Student: How does a nanobody grip a site where greasy side chains lie among aspartates and backbone groups that need polar partners? The target is a lipocalin-like domain-containing protein from Lentilactobacillus.

Target sequence: MKKWKLLLGMIALSLGLVFTFNNSTNVNAASWHRGTPIALRGHWKQKTYISDGNSKTVYYNKISITQKMVEADYFGSMPDEFTHIRWRKLNHNTYLLHARRFIDGYNHKIHKLTIRRTSRNRMYLHLDGHSYLSNRHKEFIKY

Starting nanobody: EVQLVESGGGVVQPGGSLRLSCVASRISISNNVMAWYRQTPGNQRDWLATILPRGTAYYADSVKGRFTVSRDNAKNTVYLQMNSLRPEDTALYYCRDEYNNYWGQGTLVTVSS

In silico complex, binder last:
């Protein structure tokens, strides 16, 4: 009952998820689009609170989505830039973007932005499976 | 026209100190989150320090303990005190108003070995 049996169990679970995904036949690699979805383009903000002595200061994390770029301007970092974007729709309100990201130092690997629009002016972002820019999974509001 | 103007850059030996100033005009920055960045040729701007309206400061790990950000709201000014300077601190230094997205033109710091 060594580590390799646990690893095989994890692989089987991953394969099970792949089989579930294969039941969705309406989306394929031929449906990838260059750039960003038109419906998502604009300016988005997320309200956050930063400790400031015995009080809190309101700070807005901001995302700008243009034809070629997703740019995040957030507390305590340089603007985060995603370029070389291809996207497809996963369902009626969810978009998958493949992009290259600039962080401290240059990084060429492909990142996955999953964007779920909960309404015309509200969205969630996940980066590589995790809530982006906040541990609290807060929505961005279009402005 | 709103302006942020950085000054105090220059040439300094390793281990030396400089104090940068960022003076704002045509806006009040007293209620604004202000920050310092630097840029070397061919690279993105690196965040260094942020100072909140009430004076709380946050630092990048690369400068923590060596750099101190402060503000004087009466002079509409933000400062960056840089101590124990290293050759890798050589860069163009920018002040930013994080609320309004205004950038200064930058002041050059050169740390020569």
């Amino acid at each position: 009952m060594k580590k390799w049996k646990l690893l095989l169990g994890m692989i089987a679970l991953s394969l099970g998820l792949v089989f579930t995904f294969n039941n969705s036949t309406n989306v394929n690699a031929a449906s990838w689009h260059r750039g960003t979805p038109i419906a998502l383009r604009g300016h988005w903000k997320q309200k956050t609170y930063i400790s400031d002595g015995n009080s809190k200061t309101v700070y807005y994390n901001k995302i700008s989505i243009t034809q070629k770029m997703v740019e995040a301007d957030y507390f305590g970092s340089m603007p985060d830039e995603f370029t070389h974007i291809r996207w497809r729709k996963l369902n009626h309100n969810t978009y998958l973007l493949h992009a290259r990201r600039f962080i401290d130092g240059y990084n060429h690997k492909i990142h996955k932005l999953t964007i779920r629009r909960t309404s015309r002016n509200r969205m969630y972002l996940h980066l590589d499976g995790h809530s982006y820019l906040s541990n609290r999974h807060k929505e961005f509001i279009k402005y | 026209e709103v302006q942020l103007v950085e000054s105090g850059g220059g040439v300094v030996q390793p281990g030396g100190s400089l104090r940068l100033s960022c003076v704002a005009s045509r806006i009040s920055i007293s209620n604004n989150v202000m920050a310092w960045y630097r840029q070397t040729p061919g690279n993105q701007r690196d965040w260094l320090a942020t100072i909140l309206p009430r004076g709380t400061a946050y630092y990048a790990d690369s400068v923590k303990g060596r750099f101190t950000v402060s503000r004087d709201n009466a002079k509409n000014t933000v400062y960056l005190q840089m101590n124990s300077l290293r050759p890798e601190d050589t860069a163009l230094y920018y002040c930013r108003d994080e609320y309004n997205n205004y950038w200064g033109q930058g002041t050059l710091v050169t740390v020569s070995s």

Tutor: It has to cover the hydrophobic surface while satisfying those polar groups. At the start, the binder's CDR2 lies against target I50, D52 and F75, while CDR3 meets target Y59 and D73. Numbering is sequential along each chain. All structures and binding outcomes here are computed rather than measured.

Student: Does Y99R reduce the binder's affinity?

Tutor: Yes, it reduces predicted affinity. Binder Y99 in CDR3 hydrogen-bonds to the backbone of target V58, whereas the arginine mutant has no reliable placement. Positive charge may be unwelcome here, so the start remains the working design.

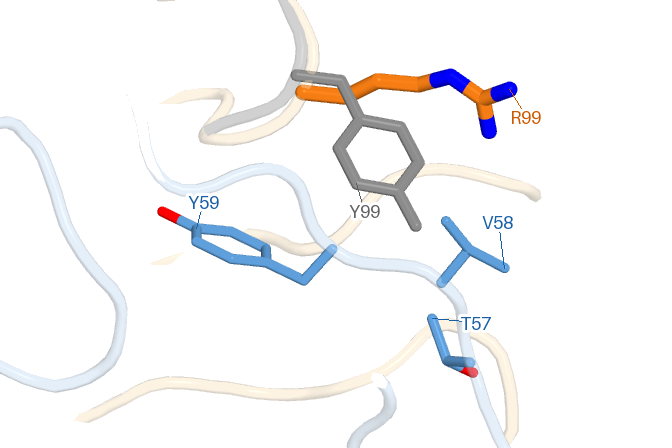
Y99R near target T57, V58 and Y59, with the old side chain gray, the new one orange and target residues blue. The close-ups each come from a single predicted structure, whose polar contacts are dashed; a bond that most other predictions lack is treated as absent in the text.

Student: Is the binder worse after V33I+T56N+Y58I?

Tutor: Yes, it is expected to bind worse. Binder V33 rests on target Y59, binder T56 hydrogen-bonds to target D52 and G53, and binder Y58 covers target I50 and F75. The mutant's contacts are uncertain, and no single swap can be blamed.

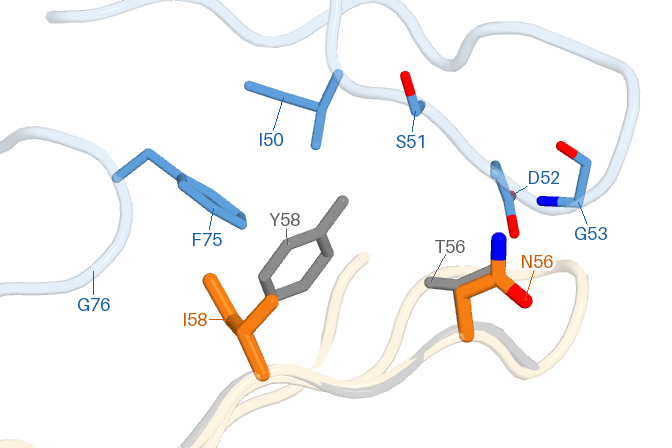
T56N+Y58I near target I50, D52, G53 and F75.

Student: Is Y99V an upgrade?

Tutor: No, the prediction is a sideways move, and Y99 stays. Valine gives up the hydrogen bond to target V58 and only grazes target K62, which suggests that this bond is dispensable.

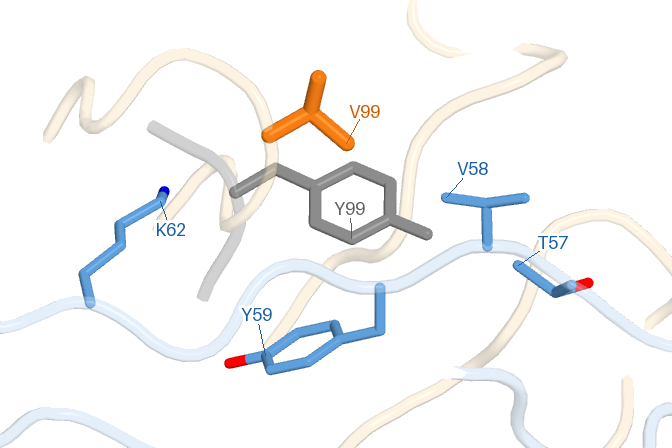
Y99V near target V58, Y59 and K62.

Student: What does L52Y do to binding?

Tutor: It reduces modelled binding. Binder L52 in CDR2 nestles against target I50 and D52, and with tyrosine no convincing complex emerges. The larger, rigid ring may not fit that space.

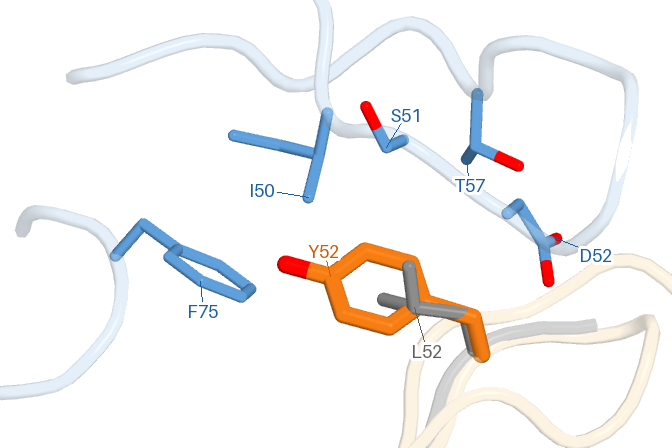
L52Y near target I50, D52 and F75.

Student: Does I29V+R54K+E98D retain less affinity?

Tutor: No, it is predicted to hold more, and becomes the working design. Binder position 29 makes no lasting contact either way. Binder K54 keeps the backbone hydrogen bond to target D52, and framework Q44 gains contact with target E81. Binder D98 still leans on target Y59, losing glutamate's hydrogen bond but also its closeness to negatively charged target D73. The shorter acid may ease repulsion, though no swap is isolated.

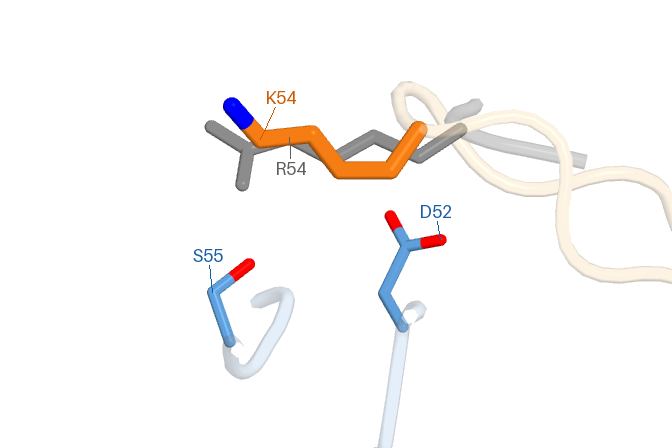
R54K near target D52 and S55.

Student: Is the binder worse after L52F?

Tutor: Yes, far worse in the prediction. Leucine's fit against target I50 and D52 gives way to an unsettled complex. Phenylalanine lacks tyrosine's hydroxyl, so the ring itself looks like the trouble.

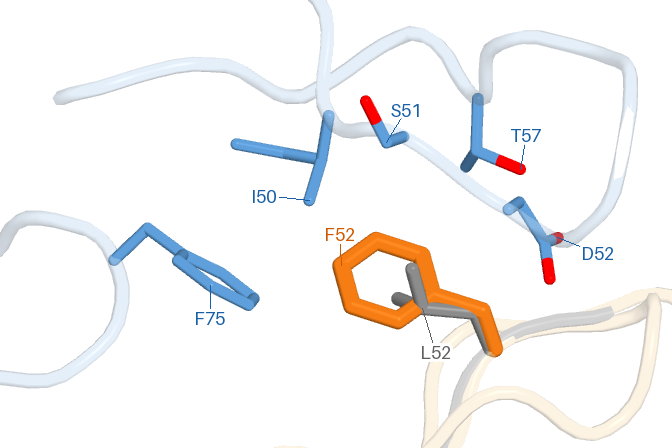
L52F near target I50, D52 and F75.

Student: Is A57P an upgrade?

Tutor: Yes, it is a predicted upgrade and is carried forward. Neither residue at this CDR2 position steadily touches the target. However, binder L52 now also reaches target F75, and binder R96 no longer sits near the like charge of target K62. Proline restricts the backbone, so it may hold the loop in a useful shape.

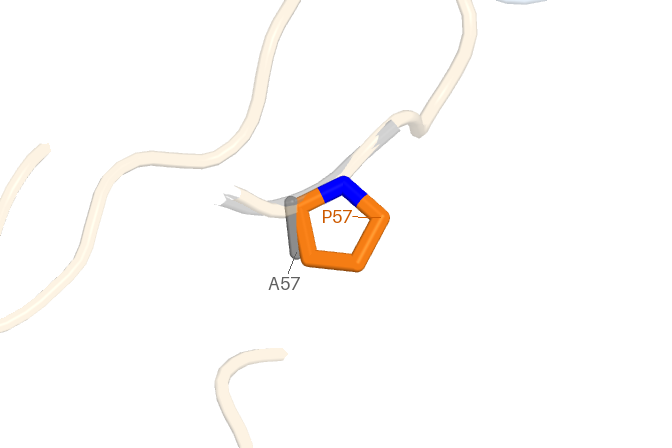
A57P in the binder, with no target residue close enough to draw.

Student: How would you sum up V33W?

Tutor: Greatly reduced binding is predicted. The small binder V33 in CDR1 sits against target Y59, while the tryptophan mutant cannot be placed with confidence. Its double ring probably crowds an already close contact.

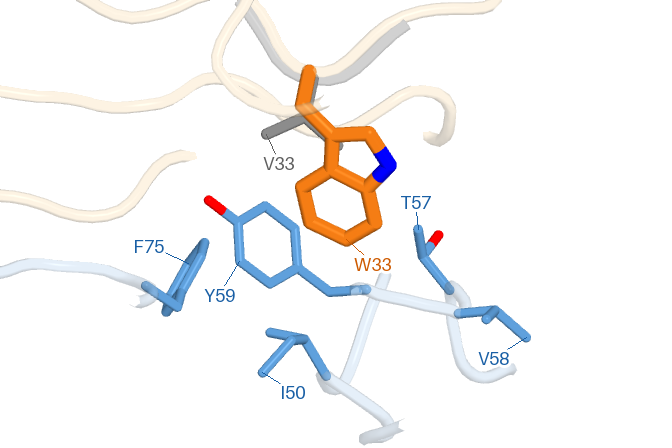
V33W near target I50, Y59 and F75.

Student: With proline in place, does L52F retain less affinity than the working design?

Tutor: Yes, far less, as computed. Leucine now touches target I50, D52 and F75, and phenylalanine again yields no dependable arrangement. The proline apparently makes no room for a ring.

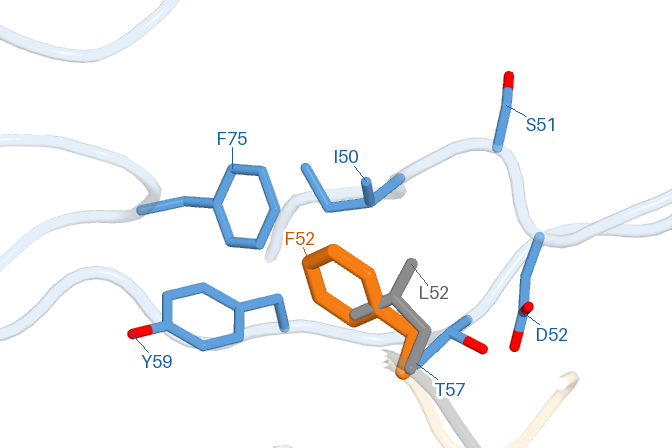
L52F near target I50, D52, Y59 and F75.

Student: Does K54G+D98E+Y99N reduce affinity?

Tutor: No, predicted affinity stays about level, and the swaps are not kept. Glycine preserves the backbone bond to target D52 but loses lysine's packing against target D52 and S55. Binder E98 regains both its hydrogen bond to target Y59 and its closeness to target D73. Binder Y99 has a backbone hydrogen bond to target K62 in the working design, whereas N99 finds no steady partner. Framework Q44 picks up target M78, so gains and losses may cancel.

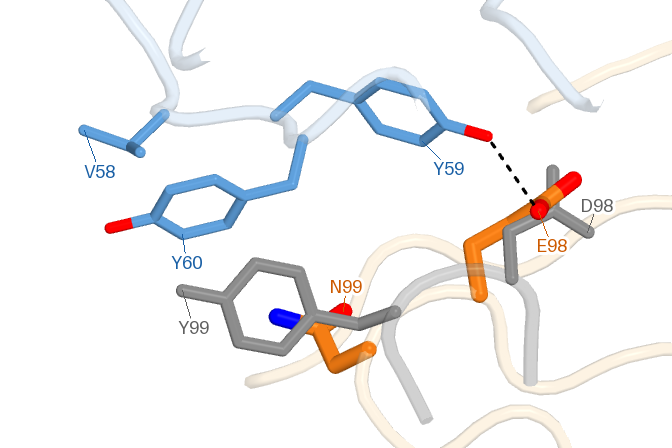
D98E+Y99N near target V58, Y59 and Y60.

Student: Is the binder worse after K54G alone?

Tutor: Yes, it is expected to bind far worse. The backbone bond to target D52 survives, but the packing against target D52 and S55 goes and the binder shifts position. Glycine may loosen the loop. The previous mutant tolerates it, so its cost seems to depend on the accompanying swaps, in a way the contacts don't fully explain.

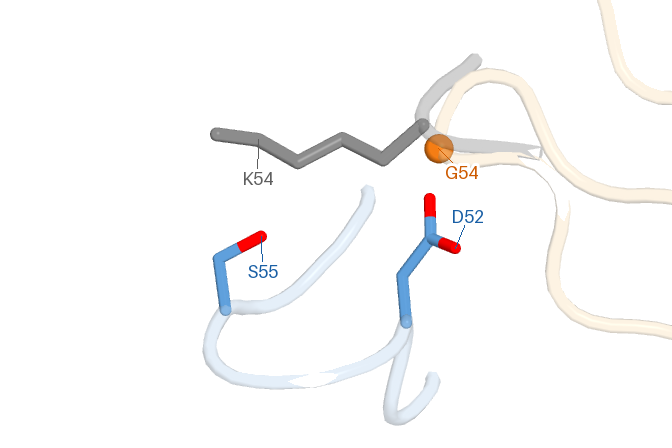
K54G near target D52 and S55.

Student: Is L52F+P53N+D98F an upgrade?

Tutor: No, it is a large predicted downgrade. Besides replacing the leucine, it changes binder P53, which touches target T57, and binder D98, which touches target Y59. The new contacts are unresolved. L52F is damaging alone, so this says little about the other two.

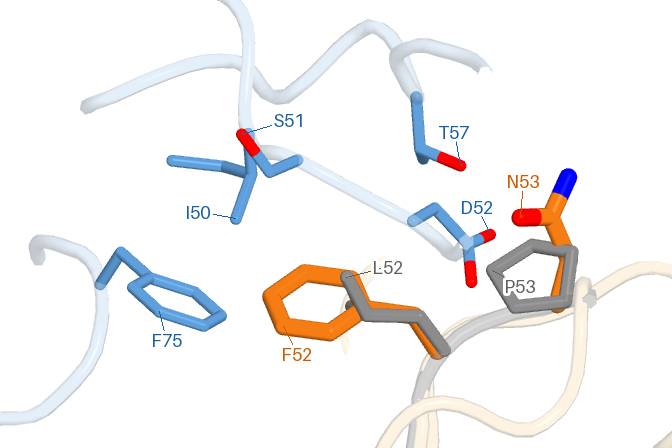
L52F+P53N near target I50, D52, T57 and F75.

Student: What is the consequence of P53Y?

Tutor: Modelled binding falls sharply. The compact proline lies against target T57, and the tyrosine mutant finds no clear seat. Added bulk, lost loop rigidity or both could be responsible.

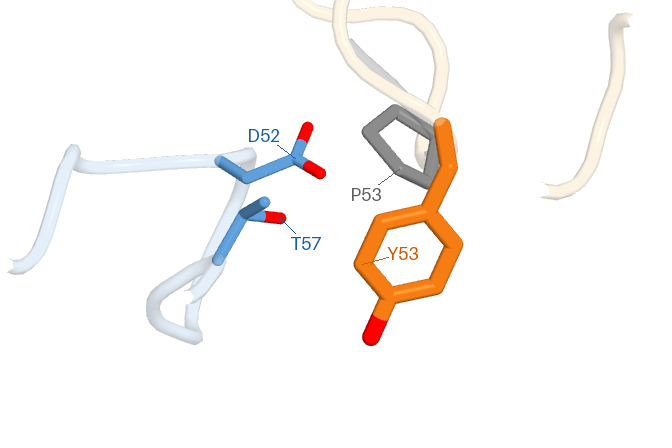
P53Y near target D52 and T57.

Student: Does L52K+T56R+D98L retain less affinity?

Tutor: Yes, far less is predicted, with no trustworthy geometry. Positive charges might seem suited to target D52, but lysine replaces a hydrophobic contact with target I50 and F75, and arginine replaces a short hydrogen-bonding partner of target D52. Fit may matter more than charge, though the swap beside target Y59 could also contribute.

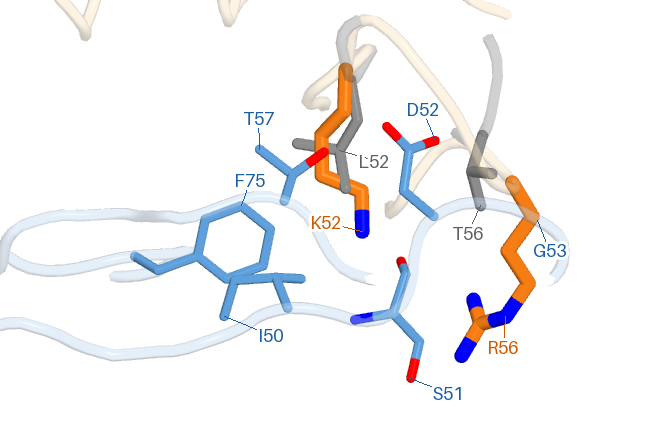
L52K+T56R near target I50, D52, G53 and F75.

Student: Does Y99F reduce affinity?

Tutor: No, it raises predicted affinity and joins the working design. Tyrosine's backbone bond to target K62 gives way to phenylalanine resting against target Y59, and framework R45 gains contact with target F102. Without the hydroxyl, the ring may settle more readily against an aromatic neighbour.

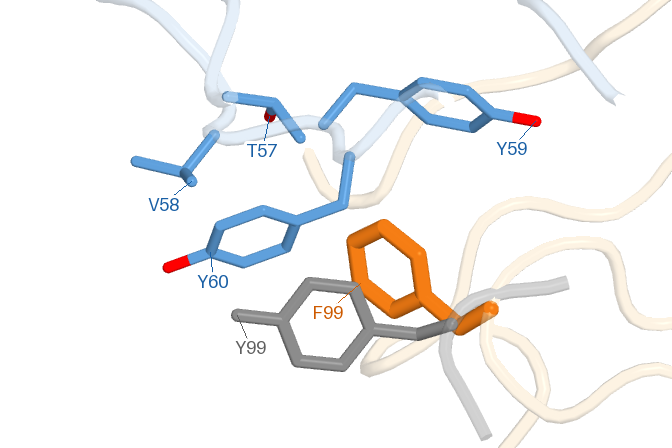
Y99F near target V58, Y59 and Y60.

Student: Is the binder worse after P53Q+T56S+Y58M?

Tutor: Yes, it is modelled as far worse, and its placement is uncertain. It removes the proline against target T57, trims the threonine against target D52, and replaces the tyrosine that covers target I50 and F75 and bonds to the backbone of target S51. Serine keeps a hydroxyl and methionine is hydrophobic, but together the swaps probably lose the matching shape.

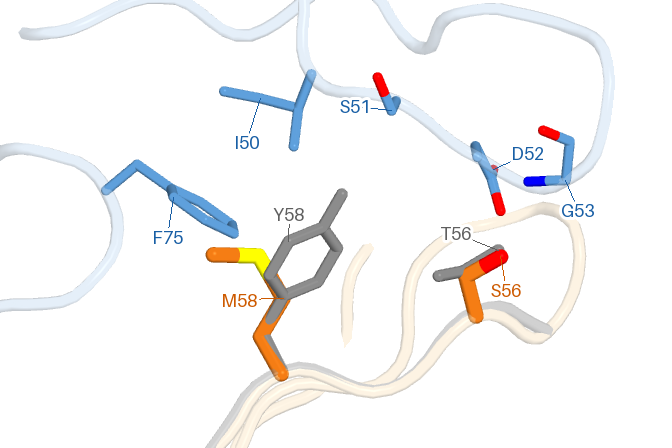
T56S+Y58M near target I50, S51, D52 and F75.

Student: Is L52I an upgrade?

Tutor: No, it is a steep predicted downgrade. Leucine fits against target I50, D52 and F75, while its isomer gives no credible complex. Isoleucine branches closer to the backbone, suggesting that shape matters here even at equal size.

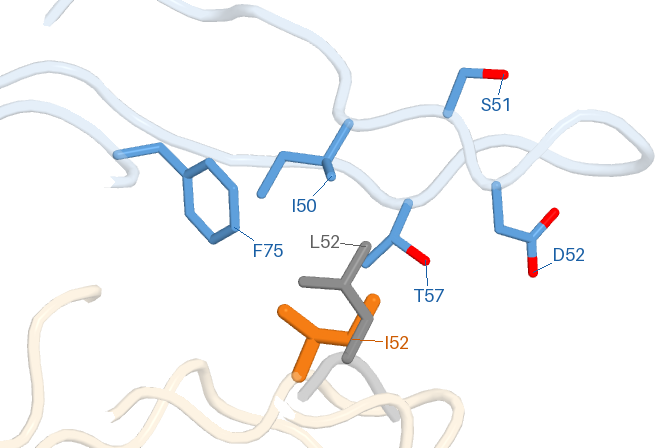
L52I near target I50, D52 and F75.

Student: Which design comes out best?

Tutor: The one carrying I29V+R54K+A57P+E98D+Y99F. It is predicted to bind far better than the start, with moderate confidence in its interface.

Final nanobody: EVQLVESGGGVVQPGGSLRLSCVASRISVSNNVMAWYRQTPGNQRDWLATILPKGTPYYADSVKGRFTVSRDNAKNTVYLQMNSLRPEDTALYYCRDDFNNYWGQGTLVTVSS

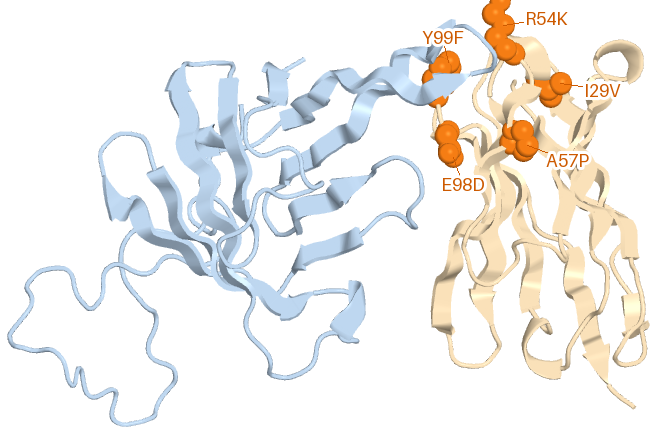
The final complex, with the target pale blue, the binder pale orange and side chains that differ from the start as orange spheres.

Student: So what does this target want from a binder?

Tutor: The predictions favor a closely fitted CDR2. Binder L52 and Y58 cover target I50 and F75, compact binder P53 meets target T57, and binder T56 and the K54 backbone hydrogen-bond to target D52. Proline at binder position 57 may brace that loop.

Around target Y59, they favor small binder V33 and aromatic F99, with D98 supported only as part of a combination. Binder R96 forms a salt bridge with target D73, while framework Y37, R45, W47 and W103 cover the target loop from G76 to P79, though no swap tests those roles.

They disfavor rings or isoleucine at binder position 52, bulky aromatics at 33 and 53, arginine at 99, and glycine at 54 on its own.